# Swapping interface residues in a nanobody against a plasmid stabilization protein

The target is a plasmid stabilization system protein from Sphingobacteriaceae.

Target sequence: MYNIRFHPAAETEYLEAYQWYEERLEGLGQRFSHAVEKQISLISKKPEQYQLKKRDCRESKVEVFPYIIVFKMYPERNEILITAIFHTSRKPVKKFRK

Starting nanobody, numbered sequentially along the chain: DVQLVESGGGLVQPGGSLRLSCAASGFIFSIYSMSWFRQAPGKEREFIGAIKSSGGSTYYADSEKGRFTISRDNSKNTLYLQMNSLRPEDTAVYYCAAKFVMNSVGEDFYQYWGQGTLVTVSS

Computed backbone of the complex, before any changes:
């Protein structure tokens, strides 16, 4: 099981998404955060099952919500860096971060 | 500005109880997992336990099972540590810390830290 670290930009994206959903309906942000936590837990157990994309990044869909978790593996440190919490409808110039 | 401020520390006799609080501000408390750590003089900082963002699930270090209880009140942005049957070896500075996901206990994975509150257990 890999340890999870967040890139600061991914933290910001996560907080913005949470706030957006909570503004639409009280409690919806919490449902979003639960789905993200569930998906990160799955990623941490078998991250190599997710297809490798550009810049050594991998993607995992958040269940129900139109968001993708973008991450990098660092097997030598037993770490995963969450690089983005990204809305699937955006045109992301920063989707794949270092 | 993100702040975590511990309070409730002090001098207590062996066998006594103490309740620590950690007041959070400057971030959305309800989406963070929260943890307690402590550091005794001359020792490395050690993990005590953690609680999920929802408050529904807790995890404790094996050495602390049964005497300490972690809880949180998301409406008050506050984390708690109830310590019972205190012993002199519980003397330490107690820290609260925050991270998004409760899947690791290493201190390097925590995004925010409090400044600590001193607990002294002595007769």
């Amino acid at each position: 099981m890999y340890n999870i670290r967040f890139h600061p930009a991914a933290e910001t994206e996560y907080l913005e998404a949470y706030q957006w959903y909570e503004e639409r309906l009280e409690g919806l942000g919490q449902r979003f955060s639960h789905a993200v936590e569930k998906q990160i837990s799955l990623i941490s157990k078998k991250p190599e099952q997710y297809q490798l994309k550009k810049r050594d990044c991998r993607e995992s869909k958040v269940e129900v919500f139109p968001y993708i978790i973008v991450f990098k593996m660092y097997p030598e440190r037993n770490e995963i860096l969450i690089t983005a919490i990204f809305h699937t409808s955006r045109k992301p110039v920063k989707k794949f971060r270092k | 500005d993100v702040q975590l401020v511990e309070s409730g520390g002090g001098l207590v006799q062996p066998g006594g109880s103490l309740r620590l609080s950690c007041a959070a501000s400057g971030f959305i408390f309800s989406i963070y997992s929260m943890s307690w750590f402590r550091q005794a003089p001359g020792k490395e900082r050690e993990f005590i336990g953690a609680i999920k963002s929802s408050g529904g699930s807790t995890y404790y270090a094996d050495s602390e099972k049964g005497r300490f209880t972690i809880s949180r009140d998301n409406s008050k942005n506050t984390l708690y540590l109830q310590m019972n049957s205190l012993r002199p070896e519980d003397t330490a500075v107690y820290y609260c810390a925050a991270k998004f996901v409760m899947n690791s206990v290493g201190e390097d994975f925590y995004q925010y830290w409090g400044q600590g509150t001193l607990v002294t257990v002595s007769s």

All structures and binding outcomes here are computed predictions, not measurements.

## 1. I31A

For binding to the target, I31A is predicted to be neutral. In the binder's CDR1, I31 rests against target L15 and Y18. The shorter alanine keeps only Y18, so the L15 contact seems dispensable here. The starting design remains the reference, the best so far, on which each step builds.

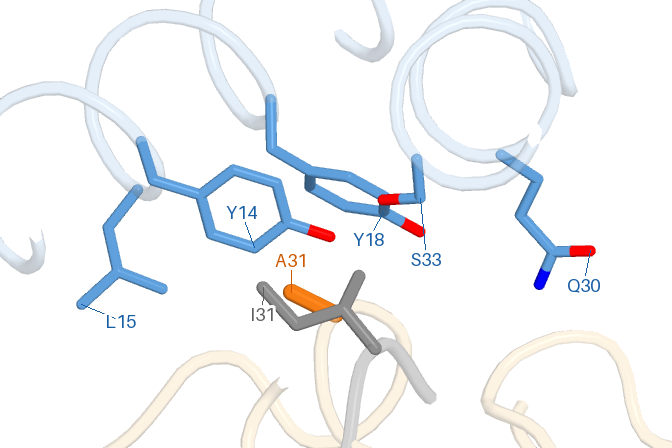
I31A near target Y14, L15 and Y18, with the old side chain gray, the new one orange and target residues blue. Each close-up shows one of several predicted models, with close polar atoms joined by dashes; the text follows the consensus of the predictions, so the two can differ.

## 2. D108A

The takeaway for D108A: predicted binding deteriorates. In CDR3, D108 hydrogen-bonds through its backbone to target R5, while the variant has no reliable placement on the target. Alanine retains that backbone, so the contact does not explain the loss. The swap is dropped.

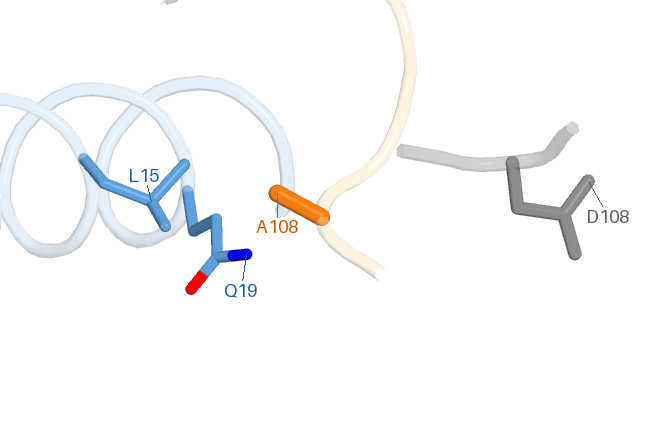
D108A with target L15 and Q19, the old binder laid onto the new pose.

## 3. N103R and F109L

The predicted verdict on N103R with F109L is detrimental. In the reference CDR3, N103 hydrogen-bonds to the backbone of target Y2 and touches I4, while binder F109 covers target N3, R5 and E79. The variant's pose is uncertain. Leucine may cover these strands less well than a ring, but either swap could be responsible, and neither is kept.

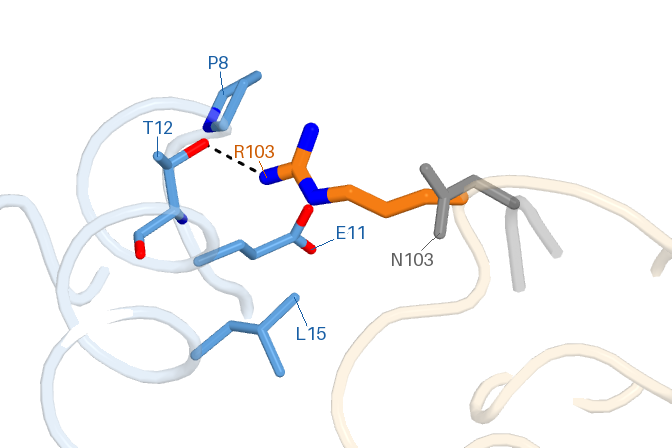
N103R with target P8, E11, T12 and L15, the old binder overlaid on the new pose.

## 4. I28L and D108Q

The binder is altered by I28L and D108Q, and its modelled grip loosens. The swaps reshape CDR1's contact with target Y18 and Q19 and remove a negative charge near target R5. With no dependable new pose, the cause stays open. The reference stands.

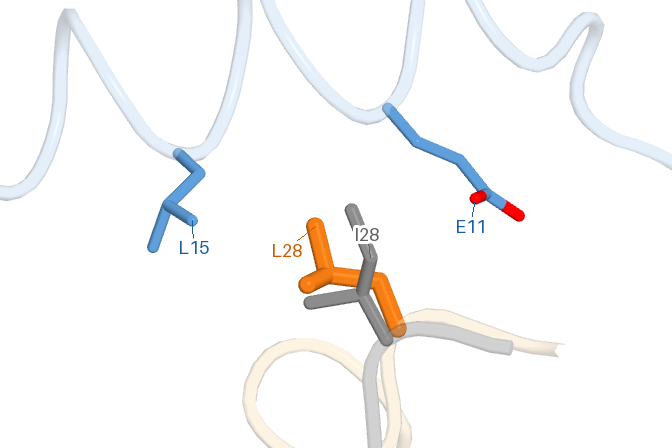
I28L with target E11 and L15, the old binder superposed on the new pose.

## 5. F100M and Q111R

The predicted affinity of the F100M and Q111R variant comes out about even with the reference. In CDR3, methionine keeps the phenylalanine's contacts with target F6, E11 and Y14 but loses L15. Arginine turns a hydrogen bond to target E11 into a salt bridge, and binder V101 gains target I4. These changes may cancel or may each matter little. Neither swap is carried forward.

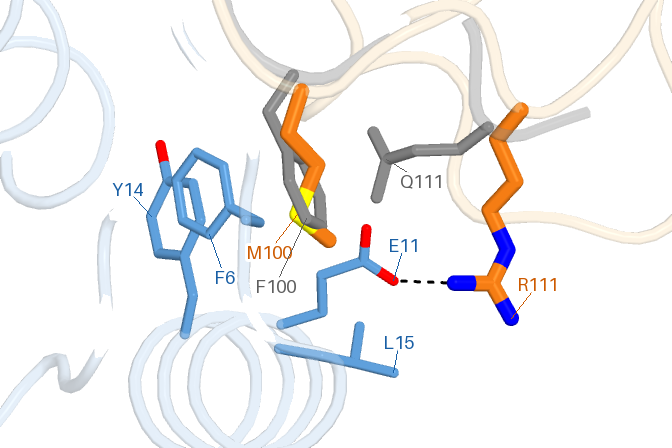
F100M and Q111R with target F6, E11, Y14 and L15.

## 6. Q111N

Q111N renders the binder less potent in the prediction. Glutamine hydrogen-bonds to E11 on a target helix, and asparagine offers the same amide one methylene shorter. Insufficient reach is a plausible cause, although the new pose is too uncertain to show it. The reference keeps Q111.

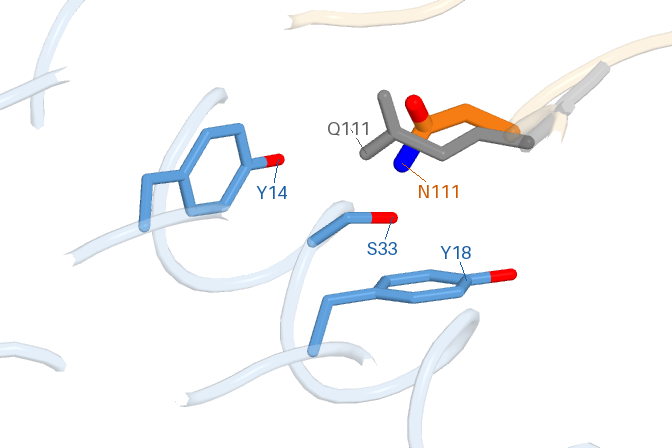
Q111N with target Y14, Y18 and S33, the old binder laid onto the new pose.

## 7. S104V and F109Y

For binding, S104V with F109Y is predicted to be detrimental. Both original CDR3 residues lie against target N3. Valine replaces a small polar group with a branched, nonpolar one, and tyrosine adds a hydroxyl to the ring. No trustworthy pose emerges to show which matters, and the pair is set aside.

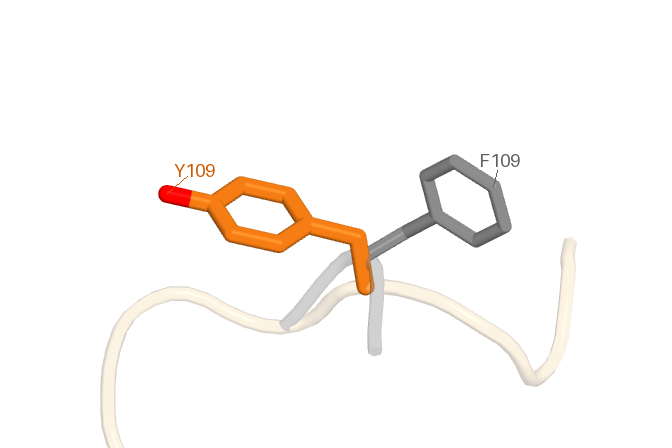
F109Y, the old binder overlaid on the new pose, with no target residue near enough to draw.

## 8. F100T and S104G

The takeaway for F100T with S104G: computed binding deteriorates, and the variant cannot be placed reliably. Threonine may be too small and polar to cover target F6, Y14 and L15 as phenylalanine does. Glycine removes the side chain beside target N3 and could also slacken the loop. Both swaps are dropped.

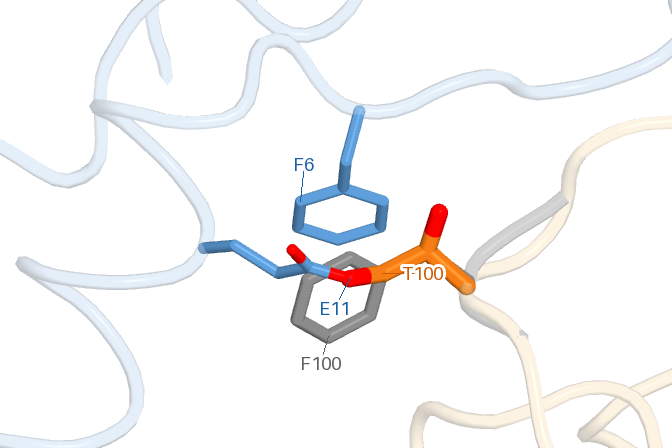
F100T with target F6 and E11, the old binder superposed on the new pose.

## 9. I28N and S30G

The predicted verdict on I28N with S30G is detrimental. CDR1 holds target Y18 through the packing of I28 and a hydrogen bond from S30. Making one polar and stripping the other's hydroxyl could weaken both contacts, though the new geometry is uncertain. The reference is unchanged.

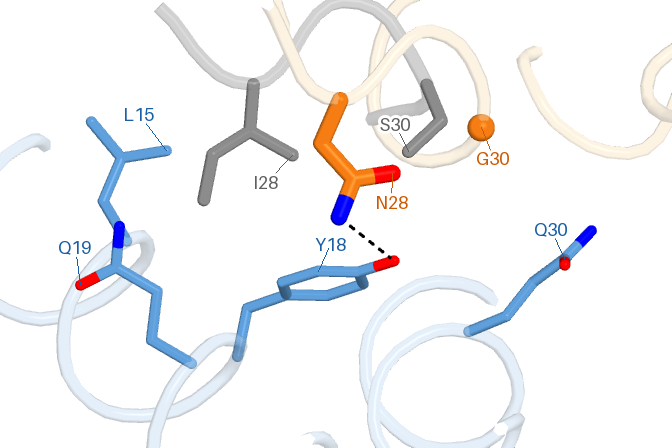
I28N and S30G with target L15, Y18, Q19 and Q30.

## 10. S53K and V101F

The binder is altered by S53K and V101F, and its predicted grip loosens. In CDR2, S53 hydrogen-bonds to target E37, while CDR3's V101 nestles against target F6 and I40. Lysine could in principle pair with the glutamate, but both swaps add considerable bulk. Without a reliable pose, crowding is only a guess. Neither is kept.

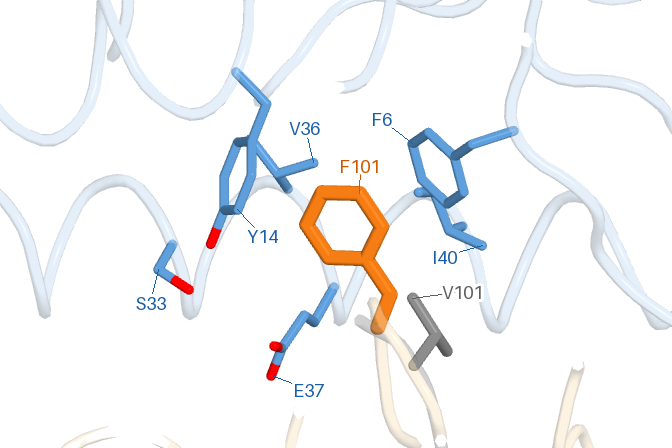
V101F with target F6, Y14, E37 and I40.

## 11. Y32F and F109L

The computed affinity of the Y32F and F109L variant comes out behind the reference, which stays. CDR1's Y32 only grazes target L15, and the variant's contacts are unresolved. F109L also features in the setback of step 3, hinting that the ring beside target R5 matters, though the swap is not tested alone.

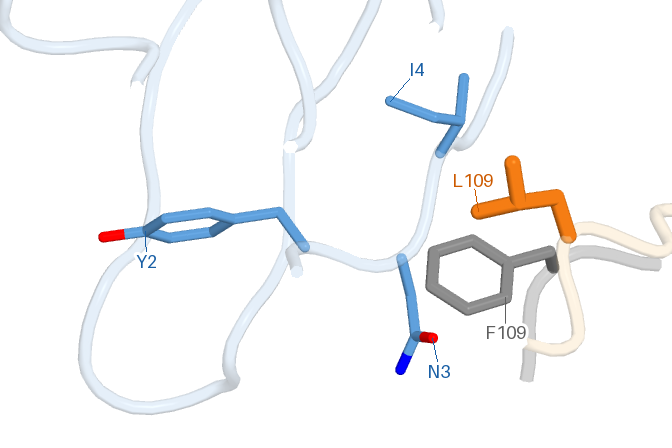
F109L with target Y2, N3 and I4, the old binder laid onto the new pose.

## 12. I31V and F100L

Together, I31V and F100L render the binder more potent in the prediction. Valine retains target L15 and Y18 and adds Y14. Leucine keeps target F6, E11 and Y14 while releasing L15. Two hydrogen bonds appear elsewhere, from binder Y32 to target E11 and from binder N103 to the backbone of target I4. Slightly smaller hydrophobic side chains may let the loops settle closer. This pair becomes the reference.

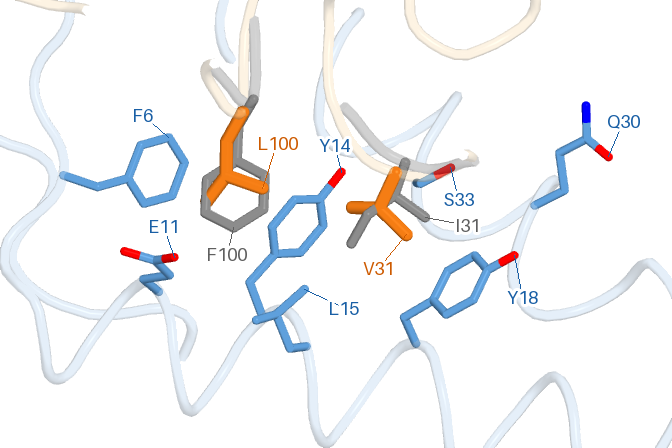
F100L and I31V with target F6, E11, Y14, L15 and Y18.

## 13. D108N and F109Y

For binding, D108N with F109Y is predicted to be neutral. Tyrosine preserves the ring's contacts with target N3, R5 and E79 and adds a hydrogen bond to E79. Binder N108, however, loses the backbone bond to target R5 and finds no lasting partner. Gain and loss may offset each other, and the reference stays.

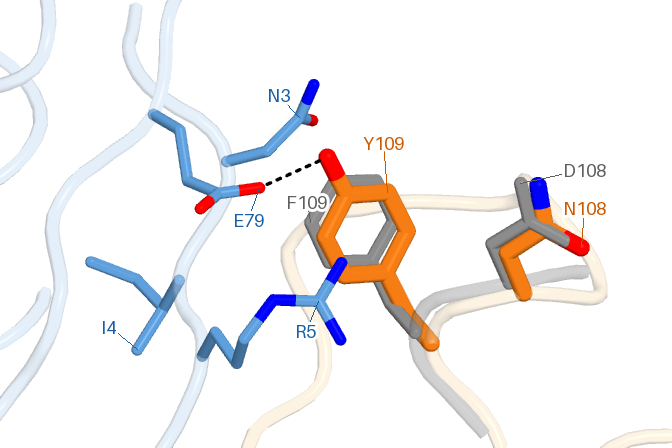
F109Y and D108N with target N3, I4, R5 and E79.

## 14. F109Y and Q111R

The takeaway for F109Y with Q111R: predicted binding improves. Tyrosine lies along target N3, I4 and R5 and hydrogen-bonds to E79, this time with binder D108 retained. Arginine replaces the hydrogen bond to target E11 with a salt bridge. Giving each glutamate a complementary partner plausibly explains the gain, though neither swap can be credited alone. Both enter the reference.

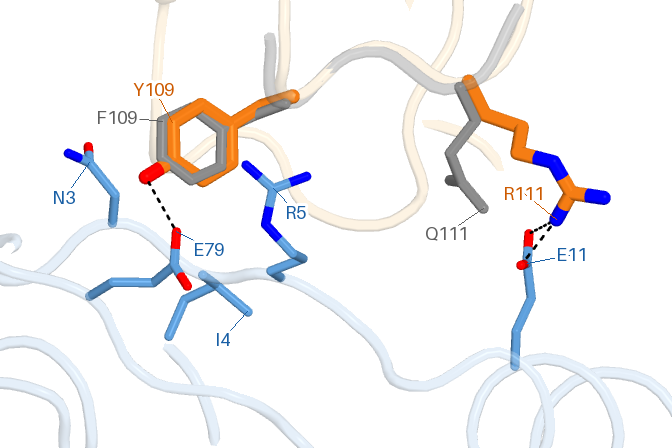
F109Y and Q111R with target N3, I4, R5, E11 and E79.

## 15. I28Y and Y109D

The predicted verdict on I28Y with Y109D is strongly detrimental. Aspartate forms a salt bridge with target R5 but gives up the ring's packing and its bond to target E79. Binder Y28 keeps target Y18 and trades L15 for packing and a hydrogen bond with Q19. Nearby, binder V31 loses target L15, and binder Y32 loses target E11. The new polar contacts apparently cannot repay these losses, and the pair is discarded.

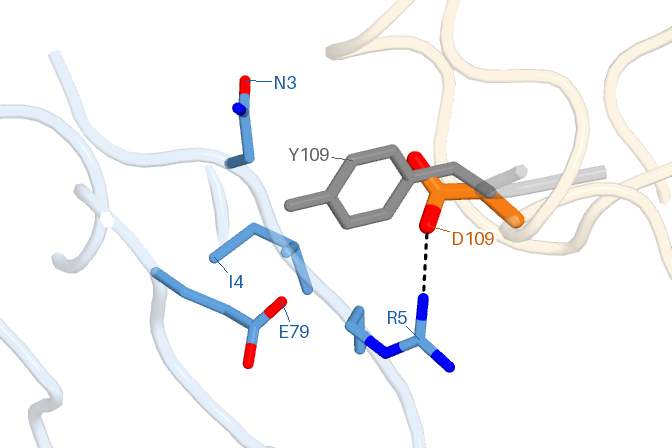
Y109D with target N3, I4, R5 and E79.

## 16. S30V and L100Y

The binder is altered by S30V and L100Y, and its modelled grip loosens sharply, leaving no credible pose. Valine lacks serine's hydroxyl for bonding to target Y18. Tyrosine brings a ring and a hydroxyl to the patch around target F6 and Y14. Since phenylalanine is accommodated there in the starting design, a ring alone seems an insufficient explanation. The reference stands.

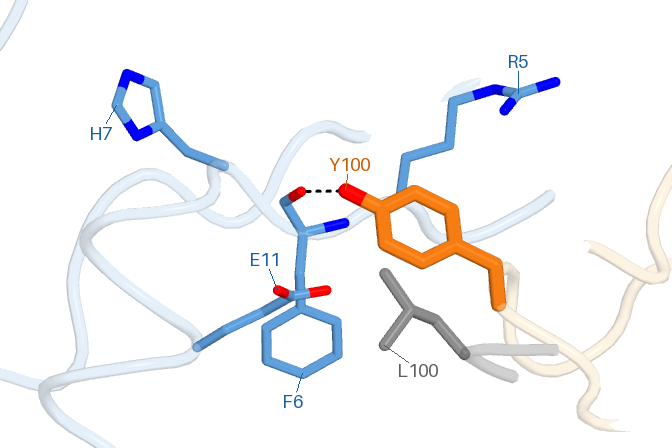
L100Y with target R5, F6, H7 and E11, the old binder overlaid on the new pose.

## 17. S104Y and Y109Q

The predicted affinity of the S104Y and Y109Q variant comes out far behind the reference. Glutamine keeps target R5 but loses N3, I4 and E79. The bulky binder Y104 only brushes target N3, although its neighbour V105 now contacts that residue. The result again fits a need for a ring at binder position 109, without excluding a cost from S104Y. Both swaps are dropped.

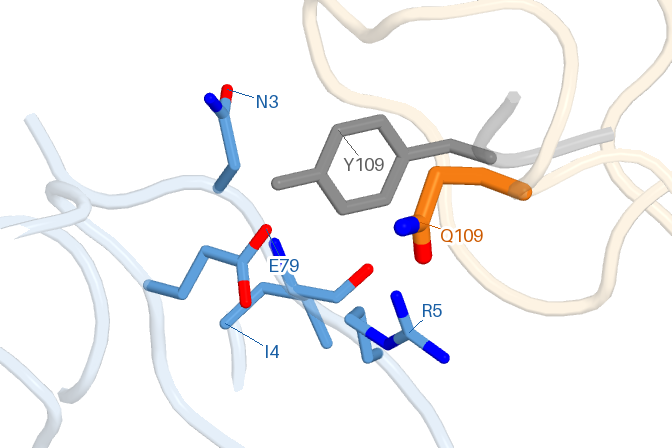
Y109Q with target N3, I4, R5 and E79.

## 18. N103W

N103W renders the binder more potent in the prediction. The asparagine's contacts with target Y2 and I4 vanish, and tryptophan makes no stable replacement, so its own contacts do not explain the gain.

Elsewhere, binder K99 gains a hydrogen bond to the backbone of target I4, and binder V101 gains target Y14 and E37. Binder V31 and S104 stop packing against target L15 and N3, respectively, and binder Y32 loses its bond to target E11. Tryptophan may act indirectly by reseating CDR3. The swap joins the reference.

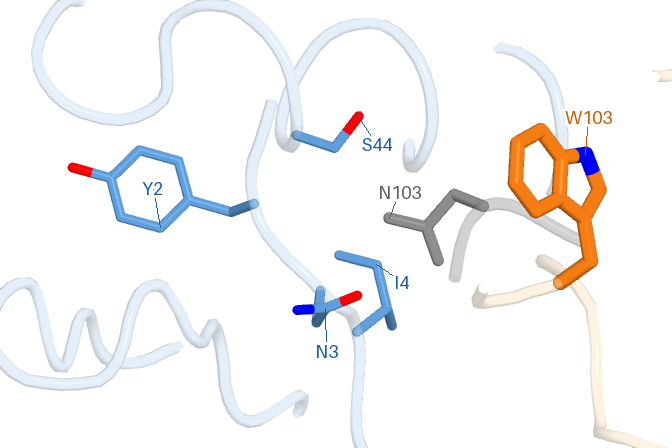
N103W with target Y2, N3, I4 and S44.

## What this target wants from a binder

The best design carries I31V, F100L, N103W, F109Y and Q111R. It is predicted to bind far better than the start, with a confidently modelled interface.

Final sequence: DVQLVESGGGLVQPGGSLRLSCAASGFIFSVYSMSWFRQAPGKEREFIGAIKSSGGSTYYADSEKGRFTISRDNSKNTLYLQMNSLRPEDTAVYYCAAKLVMWSVGEDYYRYWGQGTLVTVSS

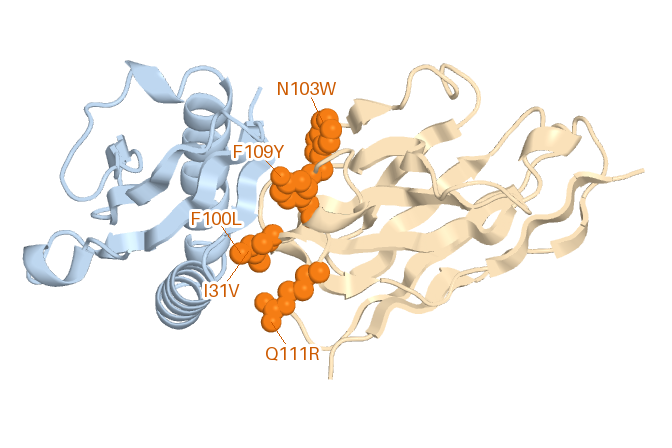
The final complex, with the target pale blue, the binder pale orange and side chains changed from the start as orange spheres.

The predictions favor moderately sized hydrophobic side chains at the centre of the interface. Binder L100 and V101 share target F6 and Y14, while binder M102 meets target I4, I40 and S41. In CDR1, I28 and V31 cover target Y18.

Around this centre, they favor a partner for each target glutamate: a long, positive arginine at binder position 111 for E11, a small serine at 53 for E37, and a tyrosine at 109 for E79, its ring lying along the target's N3 to R5 strand. Binder K99 and S104 hydrogen-bond to that strand, and tryptophan is favored at 103, perhaps for its effect on loop shape.

Single swaps argue against alanine at binder position 108 and asparagine at 111. Paired swaps argue, less directly, against removing the ring at 109, placing threonine or tyrosine at 100, enlarging 53 and 101 together, or replacing I28, S30 or S104. In these predictions, a new salt bridge or hydrogen bond is most promising when the surrounding packing survives.